Mutating a minibinder against a bacterial SDR family oxidoreductase

The target oxidoreductase sequence: MQSAINAALEALVRGLALEYAPLRVNAVSPGLLRTPLWEGMDVTARERMYEAATQRLPVGRVGEAADVAQAVLFVTGNAYATGTTVYVDGGGTIA

The starting minibinder, 85 residues long: SKEEILMSIMRRGVEIAKERPDITEEELVEKVSELAEEFPDVFSDSEKEAIRRIAQFIYLVVKGMNAVIIINPDGGITVIPIPPQ

Here is the predicted structure of the unmutated complex.
């Protein structure tokens, strides 16, 4: 379902950006982040998830909120950016 | 496919917002949620919540606001309106 949501949203973002130009419409798609979101998970299972991601991800680490914030600032502030989905996932979609 | 169904729901949501320029955000979210319910057993509860957030995103854009949507890996959706400068 997440892959289907991502694909549908990529298309929606492109369509809205085109139809409502010059409004800028963009998406940011983060990968696994070290955030409080996972605190409800068993501690051992959570740390295994982070370690597995560290071993799997091309960038060799789990992401942080600041990694995503940079992408949001980019699409927000760059007047030439519209209709795009920026993946900030440490290479997770290609691993 | 689930993707095709979702695309049709989103496309219809945009059409509704254009047909009804006086529609409220809450009303558009309700209409889009109703469209998703027409497909029983296709969407989980978390996916239905994501669809509601996407309806909010559609509303902002149709009302002329620049917007960024964040697609979290847990399926959560965050909508960031970007006010005019």
């Amino acid at each position: 379902m997440q892959s289907a949501i991502n694909a549908a949203l990529e298309a929606l973002v492109r369509g809205l950006a085109l139809e409502y130009a010059p409004l800028r419409v963009n998406a940011v798609s983060p990968g696994l982040l070290r955030t409080p979101l996972w605190e409800g998970m068993d501690v051992t299972a959570r740390e295994r998830m982070y370690e597995a991601a560290t071993q799997r991800l091309p960038v060799g680490r789990v992401g942080e909120a600041a990694d995503v914030a940079q992408a949001v600032l980019f699409v927000t502030g760059n007047a030439y950016a519209t209709g795009t989905t920026v993946y900030v996932d440490g290479g997770g979609t290609i691993a | 496919s689930k993707e095709e169904i979702l695309m049709s729901i989103m496309r219809r949501g945009v059409e509704i917002a254009k047909e009804r320029p006086d529609i409220t955000e809450e009303e558009l979210v309700e209409k889009v949620s109703e469209l998703a319910e027409e497909f029983p057993d296709v969407f989980s509860d978390s996916e239905k919540e994501a669809i509601r957030r996407i309806a909010q995103f559609i509303y902002l854009v149709v009302k002329g606001m620049n917007a960024v949507i964040i697609i979290n890996p847990d399926g959560g959706i965050t909508v960031i309106p970007i006010p005019p400068q």

The binder's first and third helices lie against a target helix bearing A4, A8, L9, L12, L16, E19 and Y20, while its first strand pairs with the target backbone at N26 and V28. All structures and binding outcomes here are computed predictions, not experimental measurements. Each design adds mutations to the best binder so far, called the working design.

Design 1. Problem: Do K18R and I77A disrupt the binder's association with the target? Solution: No, predicted association improves, and both enter the working design. Arginine keeps lysine's salt bridge to target E19, while alanine gives up a faint contact with target L9. These small contact changes do not explain the gain, and neither mutation can be credited alone.

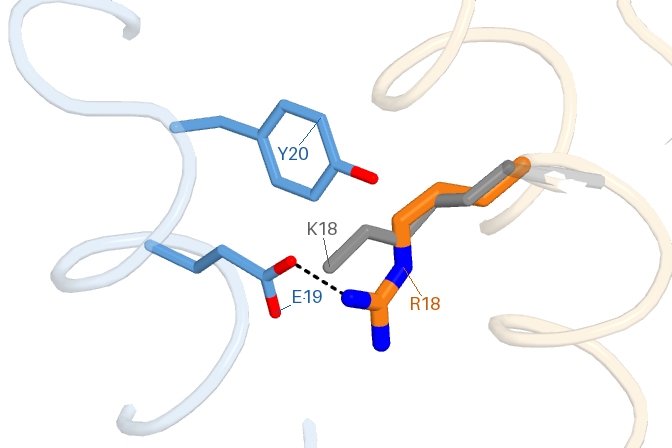
K18R beside target E19 and Y20, with the old side chain gray, the new one orange and target residues blue. Each close-up shows one of several predicted models, with close polar atoms joined by dashes; the discussion ignores those that don't recur across predictions.

Design 2. Problem: A quick check on M10R with N72Y: gain, loss, or wash? Solution: A predicted loss, so both are dropped. Binder M10 touches target A8 and L12, whereas arginine keeps only L12. Tyrosine makes fuller contact with target P30, but placing a charge on the nonpolar helix face may outweigh that.

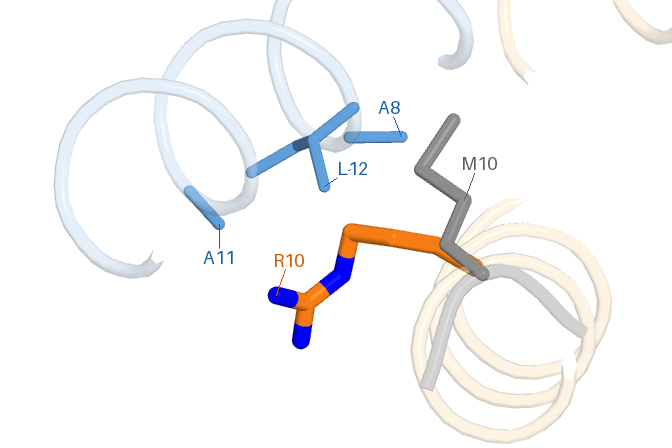
M10R with target A8, A11 and L12.

Design 3. Problem: If the binder carries E3W and F57W, does binding get stronger? Solution: No, it is predicted to weaken, and neither is kept. Binder W3 adds a contact with target A8, and W57 adds one with target L9. Yet binder M10 loses target A8, and two hydrogen bonds to the target R24 backbone disappear, suggesting that the bulky rings shift the fit.

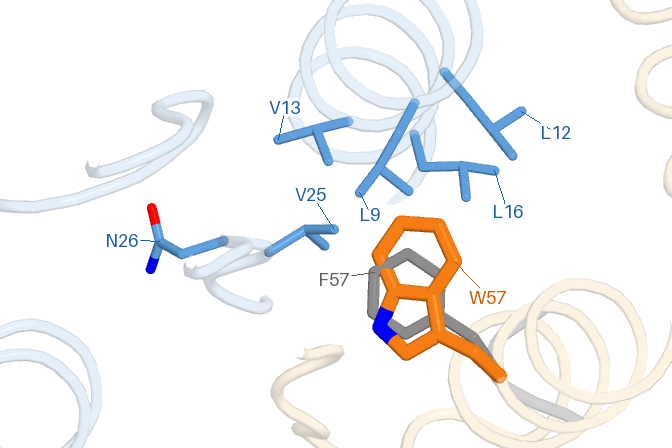
F57W among target L9, L12, V13, L16 and V25.

Design 4. Problem: Would I regret ordering K2V with R18Q? Solution: Not really; predicted binding is about the same, and the working design stands. Valine still touches target A4. Glutamine trades the salt bridge for hydrogen bonds to target E19 and Y20, which may be a roughly even exchange.

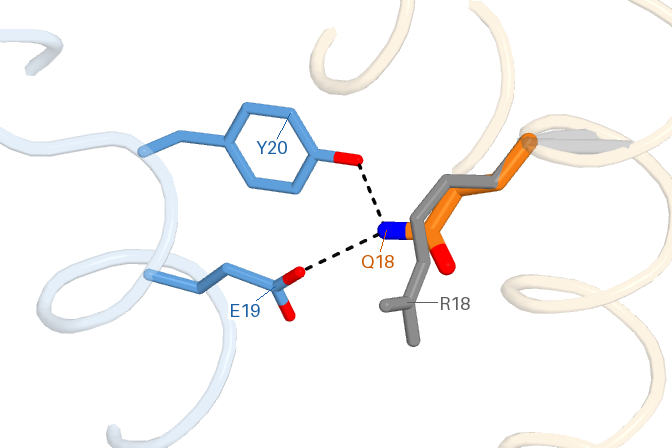
R18Q with target E19 and Y20.

Design 5. Problem: Do K2A and N66R disrupt association? Solution: Yes, modelled association weakens, and both are discarded. Alanine hardly reaches target A4. Arginine meets target L23 and shifts the position 66 hydrogen bond from the backbone of target R24 to that of T76, while several backbone bonds between the chains vanish. Its charge also sits near target R24, so repulsion may contribute.

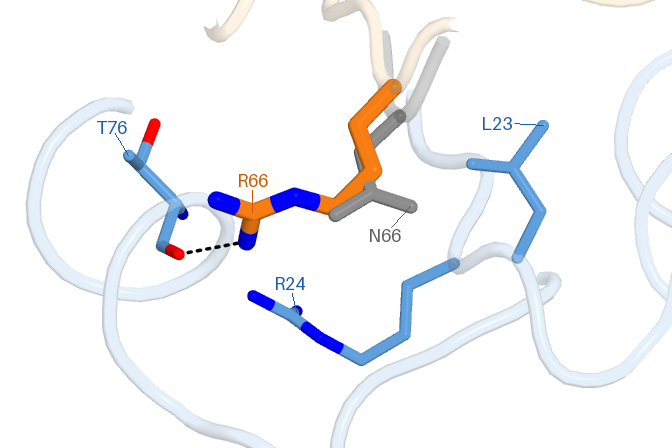
N66R with target L23, R24 and T76.

Design 6. Problem: Is V62L a gain, a loss, or a wash? Solution: A predicted loss, so valine stays. Both side chains rest on target Y20, and no contact is lost to explain the result. The longer leucine may simply fit less comfortably against the ring.

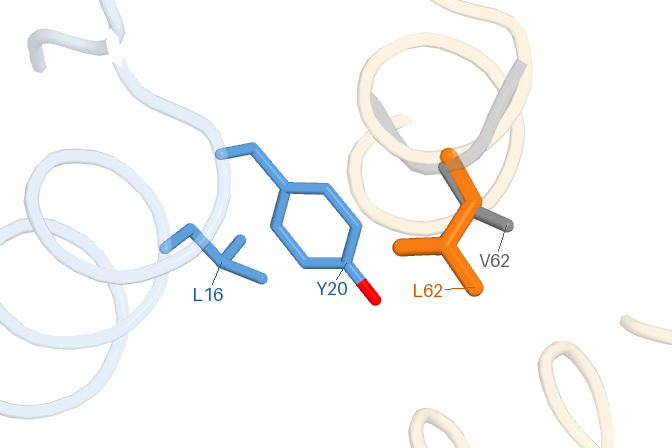
V62L with target L16 and Y20.

Design 7. Problem: Would A67V strengthen binding? Solution: No, computed binding stays about the same, and alanine remains. This strand position hydrogen-bonds to target R24 and N26 backbone to backbone, an arrangement that valine preserves without adding contacts.

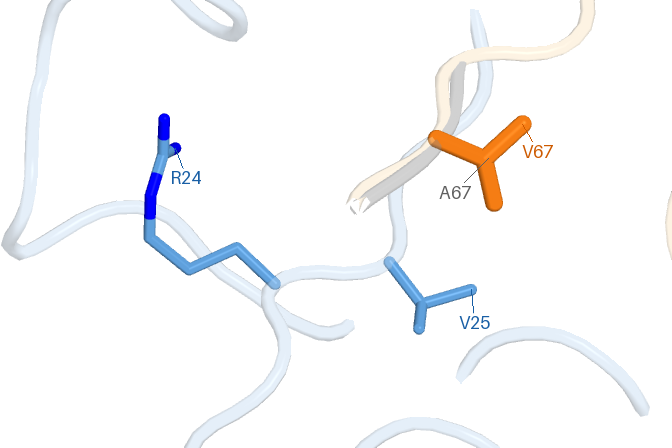
A67V beside target R24 and V25.

Design 8. Problem: Are K2V and A67K mutations I would regret ordering? Solution: Probably; predicted binding gets far worse, and both are rejected. The binder can no longer be placed reliably, so the fate of its contacts with target A4, R24 and N26 is unknown. Since design 4 tolerates K2V, suspicion falls on the long, charged lysine in the pairing strand.

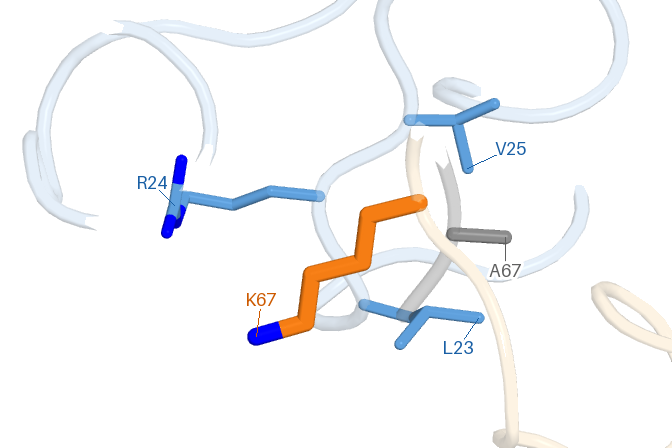
A67K with target L23, R24 and V25.

Design 9. Problem: Does R18E disrupt association? Solution: Yes, predicted association is weaker, so arginine stays. The salt bridge to target E19 gives way to two neighboring negative charges. A new hydrogen bond to target Y20 apparently cannot make up the difference.

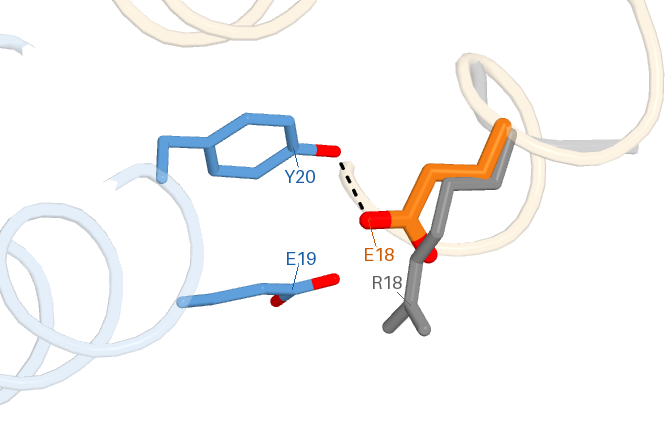
R18E beside target E19 and Y20.

Design 10. Problem: A quick check on A67E: gain, loss, or wash? Solution: A large predicted loss, and alanine is retained. Where binder A67 pairs with target R24 and N26, glutamate yields no dependable complex, despite the nearby positive charge. Together with designs 7 and 8, this suggests that the position suits a small nonpolar side chain better than a long one of either charge.

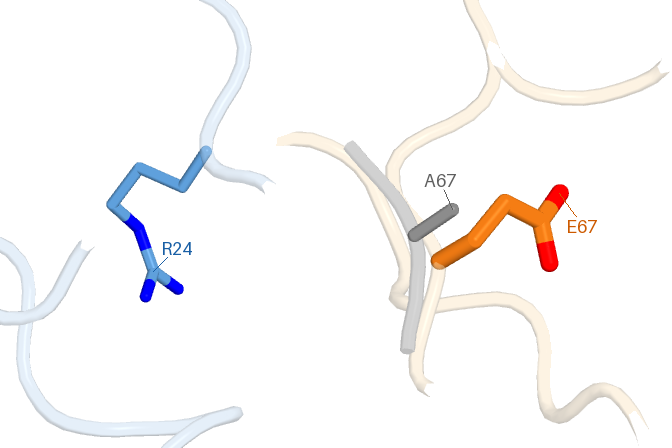
A67E next to target R24.

Design 11. Problem: With G64F and N66K, does the binder hold on more tightly? Solution: No, binding is predicted to weaken greatly, and neither is adopted. Beforehand, binder G64 grazes target L23 and binder N66 bonds to the target R24 backbone; afterward, no trustworthy arrangement emerges. Losing glycine's flexibility could strain the loop, or lysine could repel target R24.

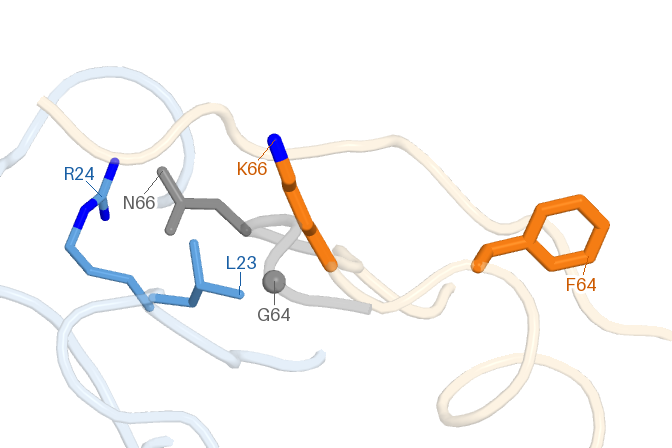
G64F and N66K with target L23 and R24.

Design 12. Problem: Would I regret ordering R18A with I71T? Solution: Probably; expected binding is far worse, so both are set aside. The binder's placement becomes uncertain. Alanine cannot form the salt bridge to target E19, and threonine is smaller and more polar than the isoleucine lying against target I5 and L9. Either change could be responsible.

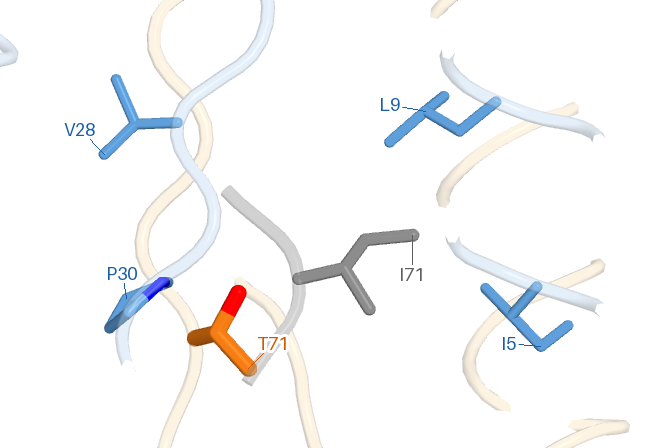
I71T laid onto the earlier design's pose, with target I5, L9, V28 and P30.

Design 13. Problem: Does N66Q disrupt association? Solution: No, association is predicted to improve, and Q66 joins the working design. Asparagine bonds to the target R24 backbone, whereas the longer glutamine leans on R24 and bonds to the target T76 backbone. Binder E47 and I80 gain contacts with target I5 and V72, respectively, although binder A67 loses its backbone bonds and F57 leaves target L12. Reach without positive charge may be what separates glutamine from arginine here.

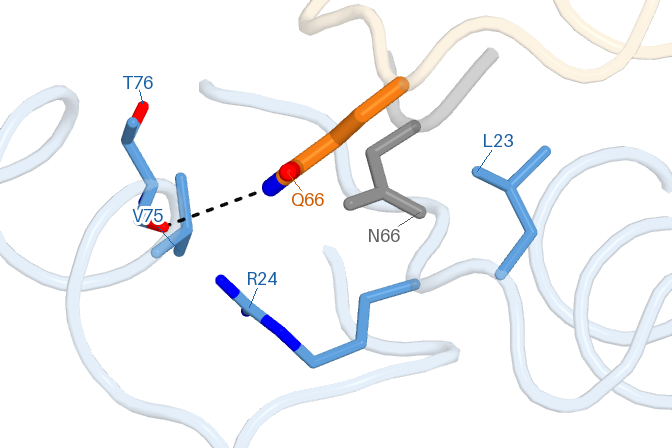
N66Q among target L23, R24, V75 and T76.

Design 14. Problem: Is E47R with I82M a gain, a loss, or a wash? Solution: A large computed loss, and neither carries forward. Position 47 still touches target I5, and position 82 still touches target T76. Binder F57 regains target L12, but Q66 loses its hydrogen bond and I80 parts from target V72. Disturbance around target T76 may contribute, though the contacts hardly explain so large a drop.

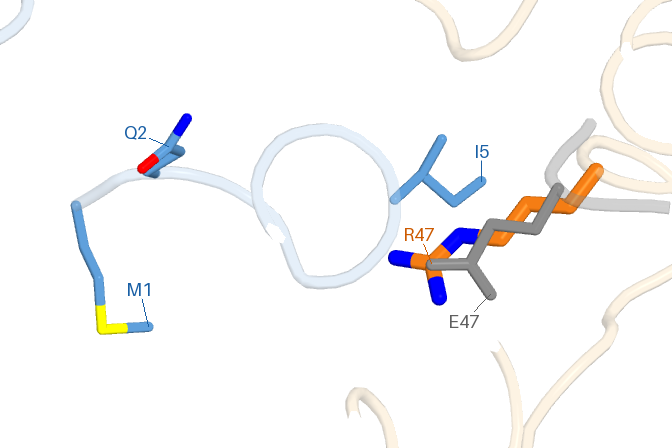
E47R with target M1, Q2 and I5.

Design 15. Problem: If the binder carries I58L and I82R, does binding get stronger? Solution: No, predicted binding falls sharply, and both isoleucines stay. They contact target L12 and T76, respectively, while the mutant has no reliable bound structure. Position 82 also changes in design 14, making it a suspect, but neither design isolates it.

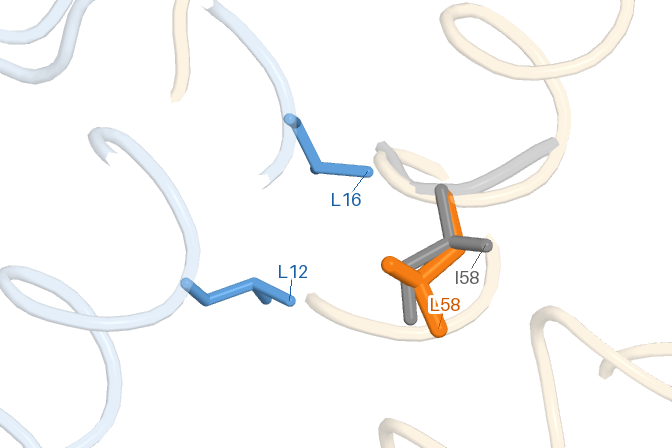
I58L with target L12 and L16.

Design 16. Problem: Is V62A something I would regret ordering? Solution: Not really; modelled binding is essentially unchanged, and the working design keeps valine. Alanine still meets target Y20, while binder V14 and V61 pick up target L16 and L23, respectively. Set beside V62L, this suggests that the position accepts shrinking more readily than growing.

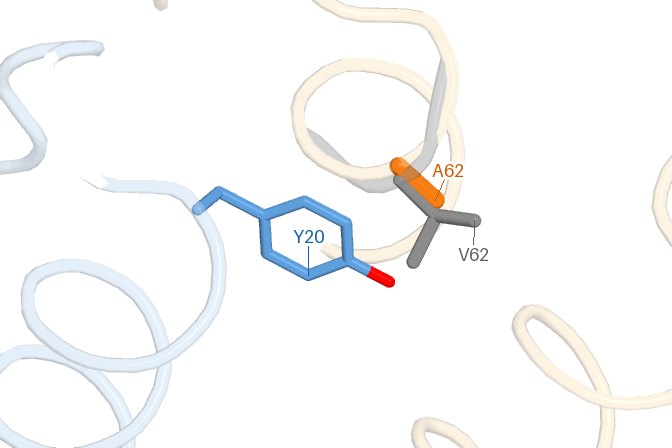
V62A beside target Y20.

Design 17. Problem: Do K2M and E3V disrupt association? Solution: No, they promote it in the prediction, and both enter the working design. Methionine keeps the contact with target A4, and position 3 moves from target A7 to A4. Nonpolar side chains plausibly suit this alanine-rich surface better than charged ones, though each mutation's share is unknown.

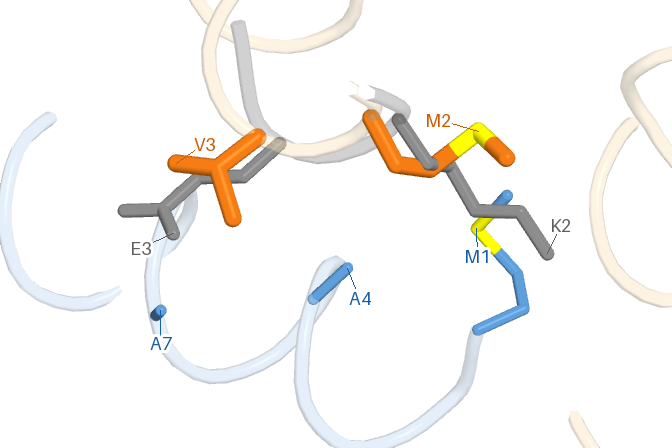
K2M and E3V with target M1, A4 and A7.

Design 18. Problem: A quick check on F57L: gain, loss, or wash? Solution: A predicted loss, so phenylalanine stays. Its ring spans target V13, L16 and V25, whereas leucine reaches only L16. Binder Q66 also switches its hydrogen bond from target T76 to R24, and binder I71 loses target I5. Leucine probably leaves the hydrophobic patch underfilled.

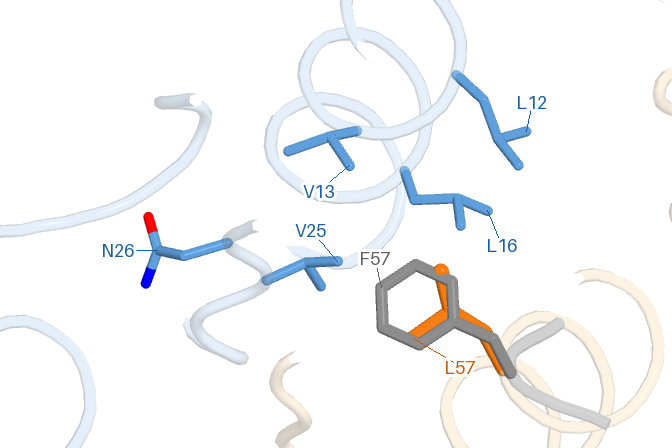
F57L among target L12, V13, L16 and V25.

The best overall is design 17, which carries K2M, E3V, K18R, N66Q and I77A. It has a confidently modelled interface and is predicted to bind far better than the start.

Its sequence: SMVEILMSIMRRGVEIARERPDITEEELVEKVSELAEEFPDVFSDSEKEAIRRIAQFIYLVVKGMQAVIIINPDGGATVIPIPPQ

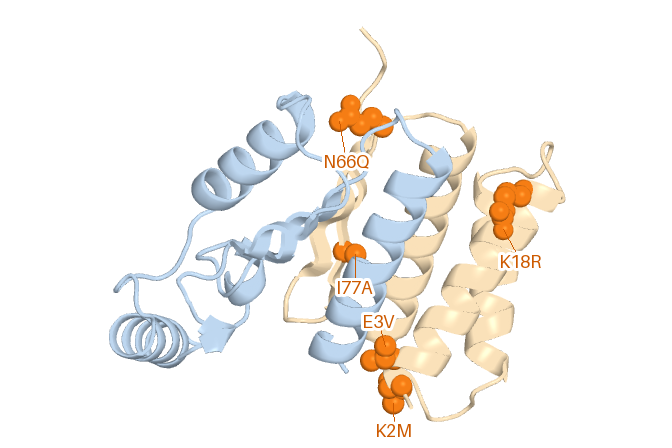
The whole final complex, with the target pale blue, the binder pale orange and side chains that differ from the start as orange spheres.

What does this target want from a binder? The predictions favor nonpolar cover along its first helix, supplied by binder M2, V3, L6, M7, M10, F57, I58 and V61. Phenylalanine appears to be the best size tried at 57, and valine or alanine suits 62. Binder I69 and I71 add hydrophobic contact with target L9 and backbone pairing with target V28. Among polar contacts, the predictions favor arginine, or possibly glutamine, at binder position 18 facing target E19, and glutamine at 66 reaching the target T76 backbone.

They disfavor glutamate at binder positions 18 and 67, and leucine at 57 and 62. Less certainly, because the evidence comes from paired mutations, they also argue against positive charge at 10, 66 or 67, tryptophan at 57, and replacing the isoleucines at 71 and 82.